# Side-chain replacements in a nanobody against an N-acetyltransferase domain-containing protein

The target is an N-acetyltransferase domain-containing protein.

Target sequence: MGDLEIRPTTAEDIPAVVAMLADDPLGARRESPDDLGPYLAAFERLRVDPNQHLVVAVRDGRVVGTLQLTIVPGLSRRGATRSIVEGVRIHRDERGGGLGTQLIEWAIDESRRQNCHLVQLTSDKTRTDAHRFYERLGFEASHTGFKLQL

Starting nanobody, numbered sequentially rather than by an antibody scheme: DVQLVESGGGLVQPGGSLRLSCAASGRTDNILVMGWFRQAPGKEREFIGAILRLSGSTYYAVSEKGRFTISRDNSKNTLYLQMNSLRPEDTAVYYCAAQERLTRLEREESYQYWGQGTLVTVSS

The predicted pose of the binder on its target:
Amino acid sequence: MGDLEIRPTTAEDIPAVVAMLADDPLGARRESPDDLGPYLAAFERLRVDPNQHLVVAVRDGRVVGTLQLTIVPGLSRRGATRSIVEGVRIHRDERGGGLGTQLIEWAIDESRRQNCHLVQLTSDKTRTDAHRFYERLGFEASHTGFKLQL
Amino acid sequence: DVQLVESGGGLVQPGGSLRLSCAASGRTDNILVMGWFRQAPGKEREFIGAILRLSGSTYYAVSEKGRFTISRDNSKNTLYLQMNSLRPEDTAVYYCAAQERLTRLEREESYQYWGQGTLVTVSS
Repeated sequence: MGDLEIRPTTAEDIPAVVAMLADDPLGARRESPDDLGPYLAAFERLRVDPNQHLVVAVRDGRVVGTLQLTIVPGLSRRGATRSIVEGVRIHRDERGGGLGTQLIEWAIDESRRQNCHLVQLTSDKTRTDAHRFYERLGFEASHTGFKLQL
Repeated sequence: DVQLVESGGGLVQPGGSLRLSCAASGRTDNILVMGWFRQAPGKEREFIGAILRLSGSTYYAVSEKGRFTISRDNSKNTLYLQMNSLRPEDTAVYYCAAQERLTRLEREESYQYWGQGTLVTVSS
């Protein structure tokens, strides 16, 4: 088994990251892997933001996973900082092998390094496997998420 | 199931050092966090520190100021607690604990598996 590396995403990784985002029933409806322009523009904004950590997991020179971690300074709760995990995707050939747990451990380690007291995420209501995965790791579904399309 | 067995406790003079071990056995592949707690007579159980089993990252209670070090062996199934510069206030039963989750590392209710404890007495 090749060594797994989790590192910051580079522009060269973007096609693989977008492919993983699109390789998903919900993602296939929302992503445009044949048009990378919007993704590369967004990547440039993420790259220079010290509160944005877009990472890839690499094995044997191939991108096999991705995660975006946002550090959110806050005023409430006596100025507590929290983090938000988004965009967790595992290459289809690596699913079921524990890579998701390793990505979340990375996010927790980074969040603690950044003095976050809380790691949070949301997951589409239809992703019941993801819900079980996060609950097994210790996440609590304690809040309701609301979205308004603009 | 998972069994945890502590060893290495005993009597030590103030200023001395002691190394505790915790051997995990059974179905350990689901364990994500191992940690150390202690309970002095008449006191509540107190978090010392924890290690993430896969990454090896360590976390210590805010009150611990570098006298105690957590490590593990190559198998990741034996956890160590190196205690230096021991004081009489360190007298306690020391417990190893493990959980299958990554949450609230300092909270004893997060840990599903517990050892029997090993007594450390620091006395002249």

Every structure and effect described here is computed, and none has been confirmed by experiment.

## Trial 1: L105N

L105N, in the binder's CDR3 loop, is predicted to weaken binding relative to the starting design, our initial reference. A hydrophobic side chain becomes a polar amide, but neither design has a reliable placement on the target, so contacts cannot explain the loss.

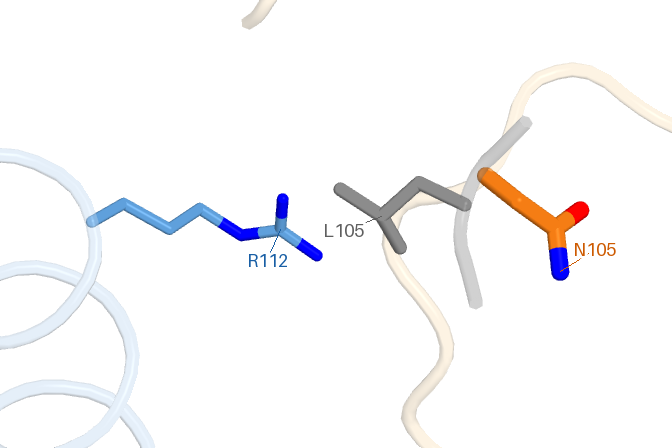
L105N near target R112, with the old side chain gray, the new one orange and the target's residues blue. Throughout, dashed lines are the polar contacts of just the one model drawn; some don't hold up in repeat predictions, and the text doesn't count them.

## Trial 2: L54I+T103I

The predicted effect of L54I+T103I is negative. The pair shifts a side-chain branch in CDR2 and removes a hydroxyl in CDR3. The binding geometry stays uncertain, and both replacements are dropped.

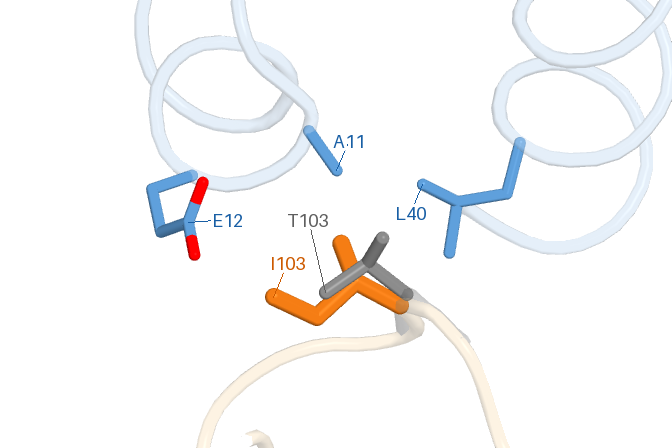
T103I with target A11, E12 and L40, the old binder superimposed on the new pose.

## Trial 3: S57V

S57V is computed to be unfavorable, so serine stays. Valine removes a hydrogen-bonding group from CDR2, although neither model is dependable enough to identify a lost partner.

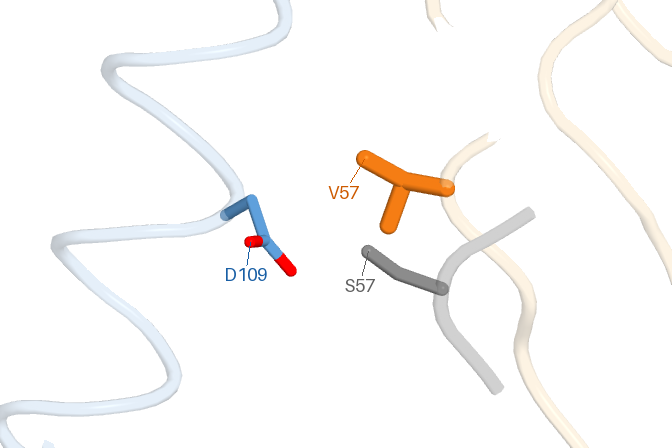
S57V beside target D109.

## Trial 4: E100Q

E100Q leaves predicted binding essentially unchanged and is not kept. Neutralizing this CDR3 acid while preserving its shape does not settle where the nanobody sits.

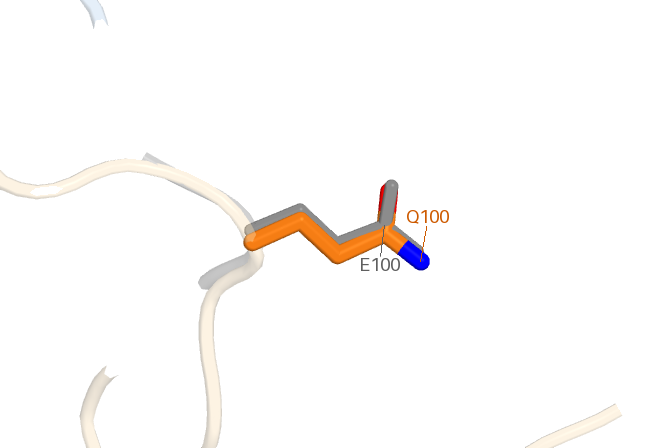
E100Q, with no target residue close enough to draw.

## Trial 5: R101N

R101N is predicted to impair binding, and the reference stands. CDR3 trades a long, positive side chain for a short, neutral one, with no trustworthy contacts to interpret.

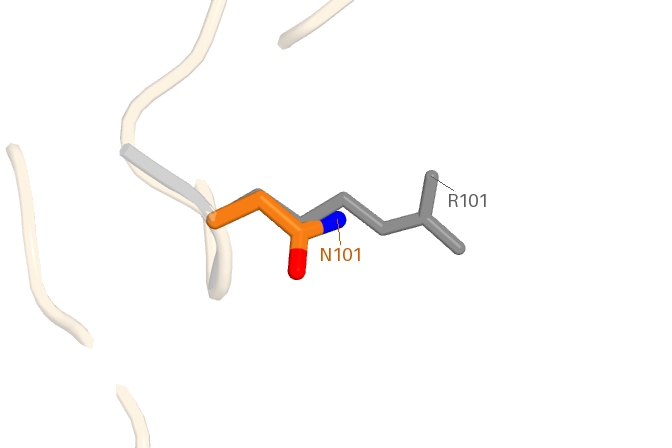
R101N, with the old binder overlaid on the new pose and no target residue nearby.

## Trial 6: L52V+L102I

L52V+L102I has a negative predicted effect and is discarded. Both replacements, in CDR2 and CDR3 respectively, stay hydrophobic but branch closer to the backbone. Shape may matter, though the placement remains unresolved.

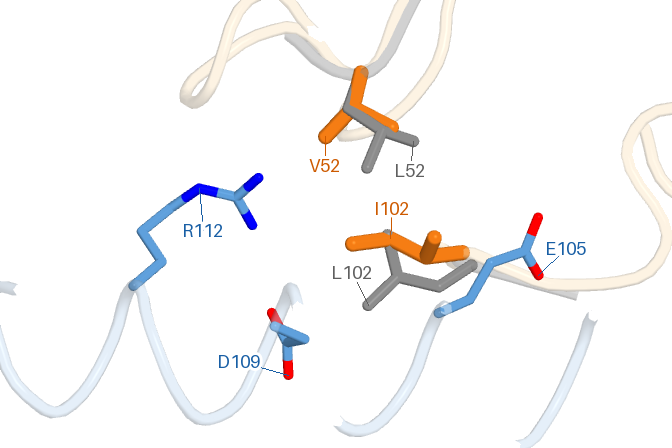
L52V+L102I with target E105, D109 and R112, the old binder superimposed on the new pose.

## Trial 7: R101Y+L102D

R101Y+L102D is computed to be unfavorable, leaving the reference unchanged. CDR3 loses a positive charge and gains a ring and an acid, without finding a well-defined site.

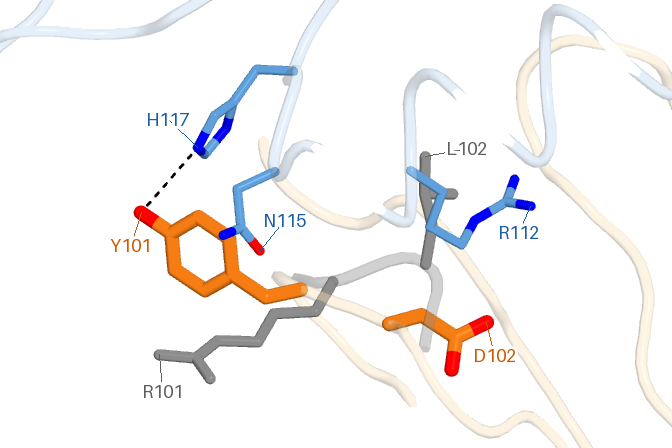
R101Y+L102D with target R112, N115 and H117, the old binder overlaid on the new pose.

## Trial 8: L52H+Y59D+R101H

Together, L52H+Y59D+R101H are predicted to weaken binding, and none is retained. CDR2 becomes more polar and CDR3 loses an arginine, but the uncertain geometry points to no single cause.

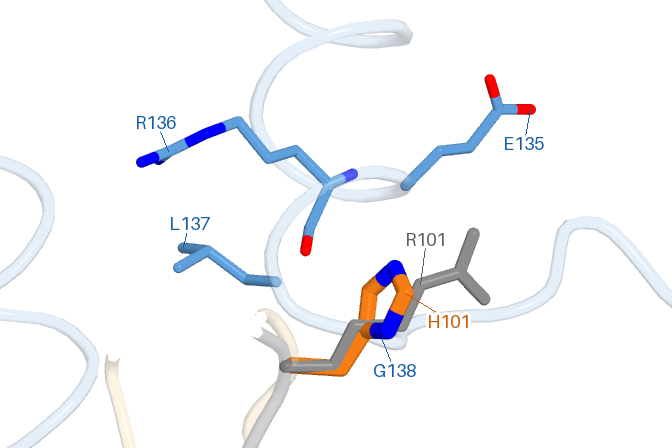
R101H with target E135, R136, L137 and G138.

## Trial 9: L52Y+L102W

For L52Y+L102W, the predicted effect is negative. Large aromatic rings in place of two leucines fail to give a convincing complex, so the starting design remains the reference.

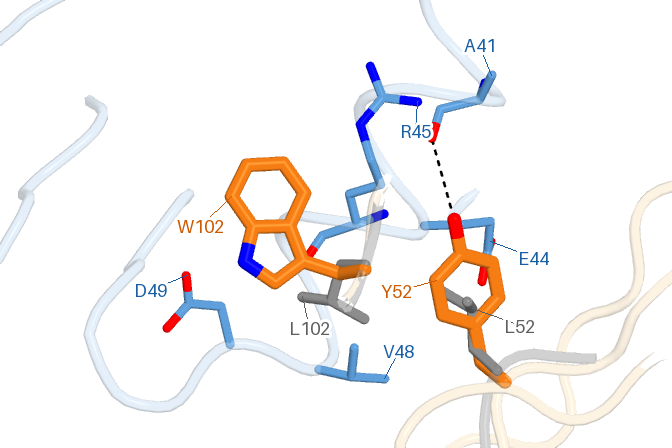
L52Y+L102W with target A41, E44, R45, V48 and D49, the old binder superimposed on the new pose.

## Trial 10: L52M+L105I

L52M+L105I is predicted to improve binding and becomes the reference. The nanobody now takes a defined position along a target helix: binder M52 rests against target E105, and binder I105 against target R112.

Although glutamate and arginine have charged tips, their hydrocarbon stems offer surfaces for nonpolar packing. Flexible, unbranched methionine may fit this surface better than leucine, but the paired change prevents crediting either replacement alone.

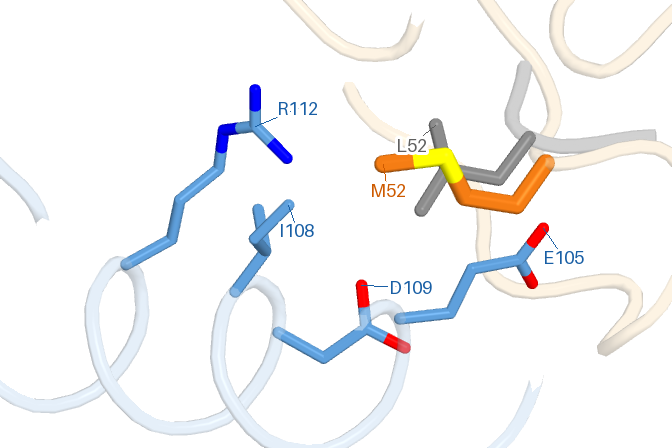
L52M with target E105, I108, D109 and R112.

## Trial 11: T103N+I105L

T103N+I105L is computed to be strongly unfavorable and is not adopted. In the reference, binder T103 grazes target L137 and G138 while binder I105 meets target R112. After the change, the nanobody can no longer be placed reliably. Both replacements remove a branch next to the backbone, which might alter the shape of CDR3 in this sequence context.

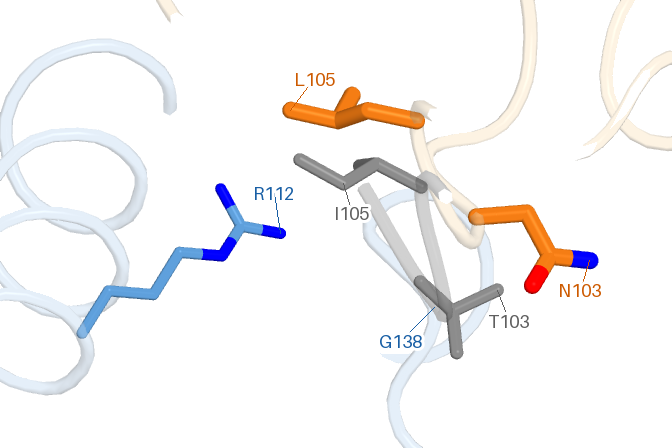
T103N+I105L with target R112 and G138.

## Trial 12: L54Y+R101Q+I105L

The predicted effect of L54Y+R101Q+I105L is positive, and all three enter the reference. Binder L54 only brushes target T101, Q102 and E105, whereas Y54 lies against them and adds a backbone hydrogen bond to E105. Binder Q101 preserves arginine's packing with target L137 and G138, and the restored binder L105 still meets target R112.

The broad tyrosine ring plausibly supplies the gain by covering more of the helix, although it is not tested alone. Leucine at binder position 105 is evidently compatible with a defined interface.

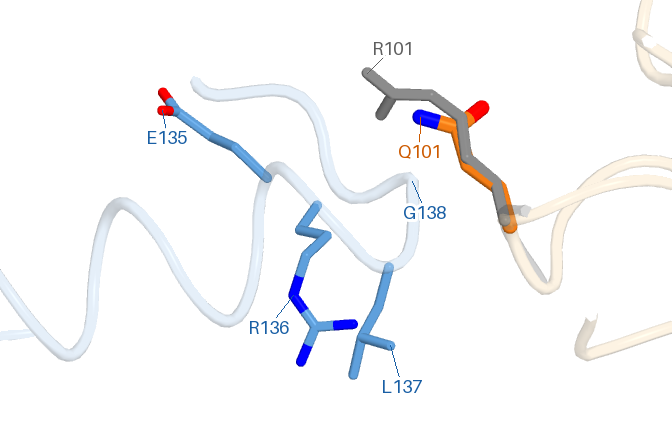
R101Q with target E135, R136, L137 and G138.

## Trial 13: T103N+Q112D

T103N+Q112D is predicted to impair binding severely, so the reference holds. Beforehand, binder T103 lightly touches target L137 and G138, and binder Q112, also in CDR3, has no persistent target contact. Afterward, the whole placement is uncertain. Such marginal contacts do not explain so large a loss.

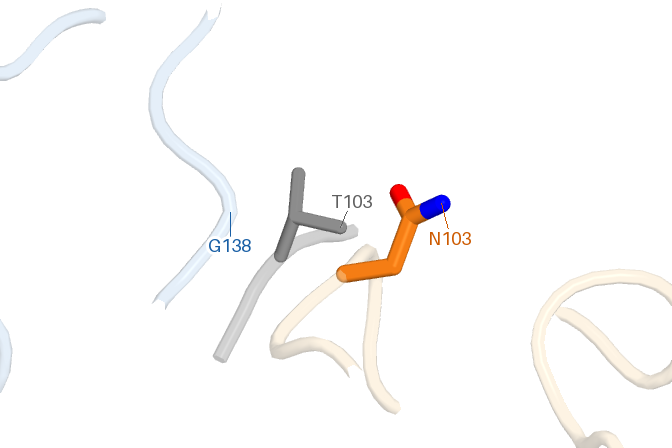
T103N near target G138.

## Trial 14: Q99K+T103N

Q99K+T103N is computed to be favorable, and both are carried forward. Binder N103 sits more closely against target G138 than threonine does. Position 99 in CDR3 makes no lasting target contact as glutamine or lysine, so any contribution is probably indirect, perhaps through loop shape or overall charge.

T103N thus appears in two large predicted losses and a gain. Its companions and background differ each time, so its own effect cannot be separated.

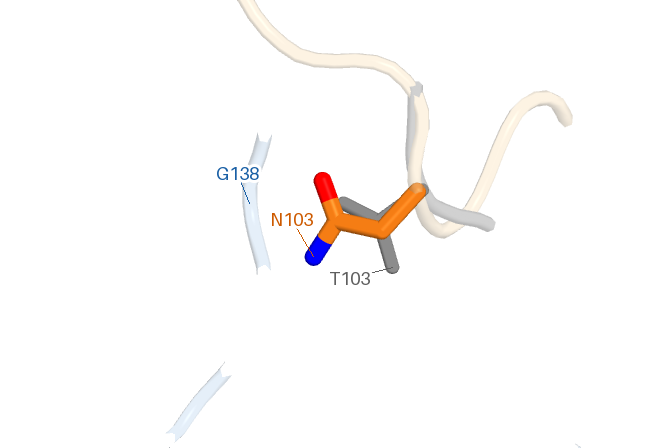
T103N beside target G138.

## Trial 15: L105F

L105F is predicted to strengthen binding and is kept. Like leucine, binder F105 leans on target R112, but an aromatic face may suit arginine better, offering broad packing and possibly cation–π attraction.

Other contacts shift too. Binder M52 gains packing with target I108, and binder L102 with target E105. Meanwhile, binder S55 loses a hydrogen bond to target E105, and binder N103 loses its packing with target G138. The gain belongs to this single replacement, though it may arise partly through that rearrangement.

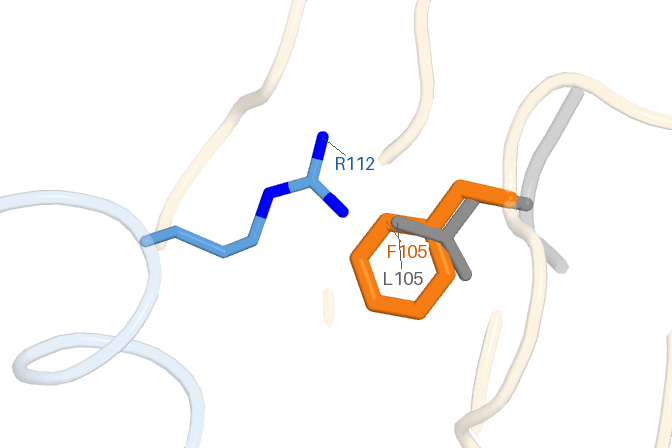
L105F beside target R112.

## The resulting design

The best design is the reference after trial 15, carrying L52M+L54Y+Q99K+R101Q+T103N+L105F. Its predicted binding is far better than the start's, and its interface is modelled with confidence.

Final sequence: DVQLVESGGGLVQPGGSLRLSCAASGRTDNILVMGWFRQAPGKEREFIGAIMRYSGSTYYAVSEKGRFTISRDNSKNTLYLQMNSLRPEDTAVYYCAAKEQLNRFEREESYQYWGQGTLVTVSS

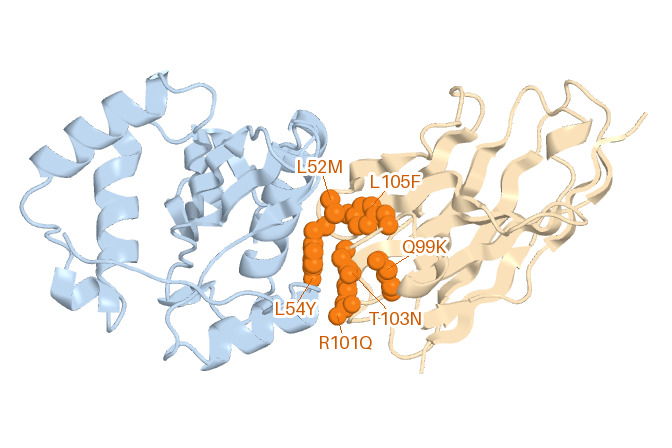
The final complex, with the target pale blue, the binder pale orange and side chains that differ from the start as orange spheres.

## What this target wants from a binder

The predictions favor covering the target's helical face from T101 to R112, together with L137 and G138. In CDR2, they favor flexible, nonpolar M52 against target E105, I108 and D109, and aromatic Y54 across target T101, Q102 and E105. The binder's hydroxyl-bearing S55, S57 and Y59 hydrogen-bond to target D109. S55 also has a backbone hydrogen bond to target E105, while L32 in CDR1 touches target T101.

In CDR3, the clearest preference is for aromatic F105 against target R112, which binder Y59 also contacts. Binder Q101 covers target L137 and G138 without needing a charge. The binder's hydrophobic L102 spans target E105, I108 and L137, and its backbone hydrogen-bonds to that of L137.

The predictions discourage asparagine at binder positions 101 and 105 and valine at 57. Combinations that replace binder L102 or Y59, or put valine, histidine or tyrosine at 52, also fare worse. These cautions are tentative, because they all come from designs without a reliable placement.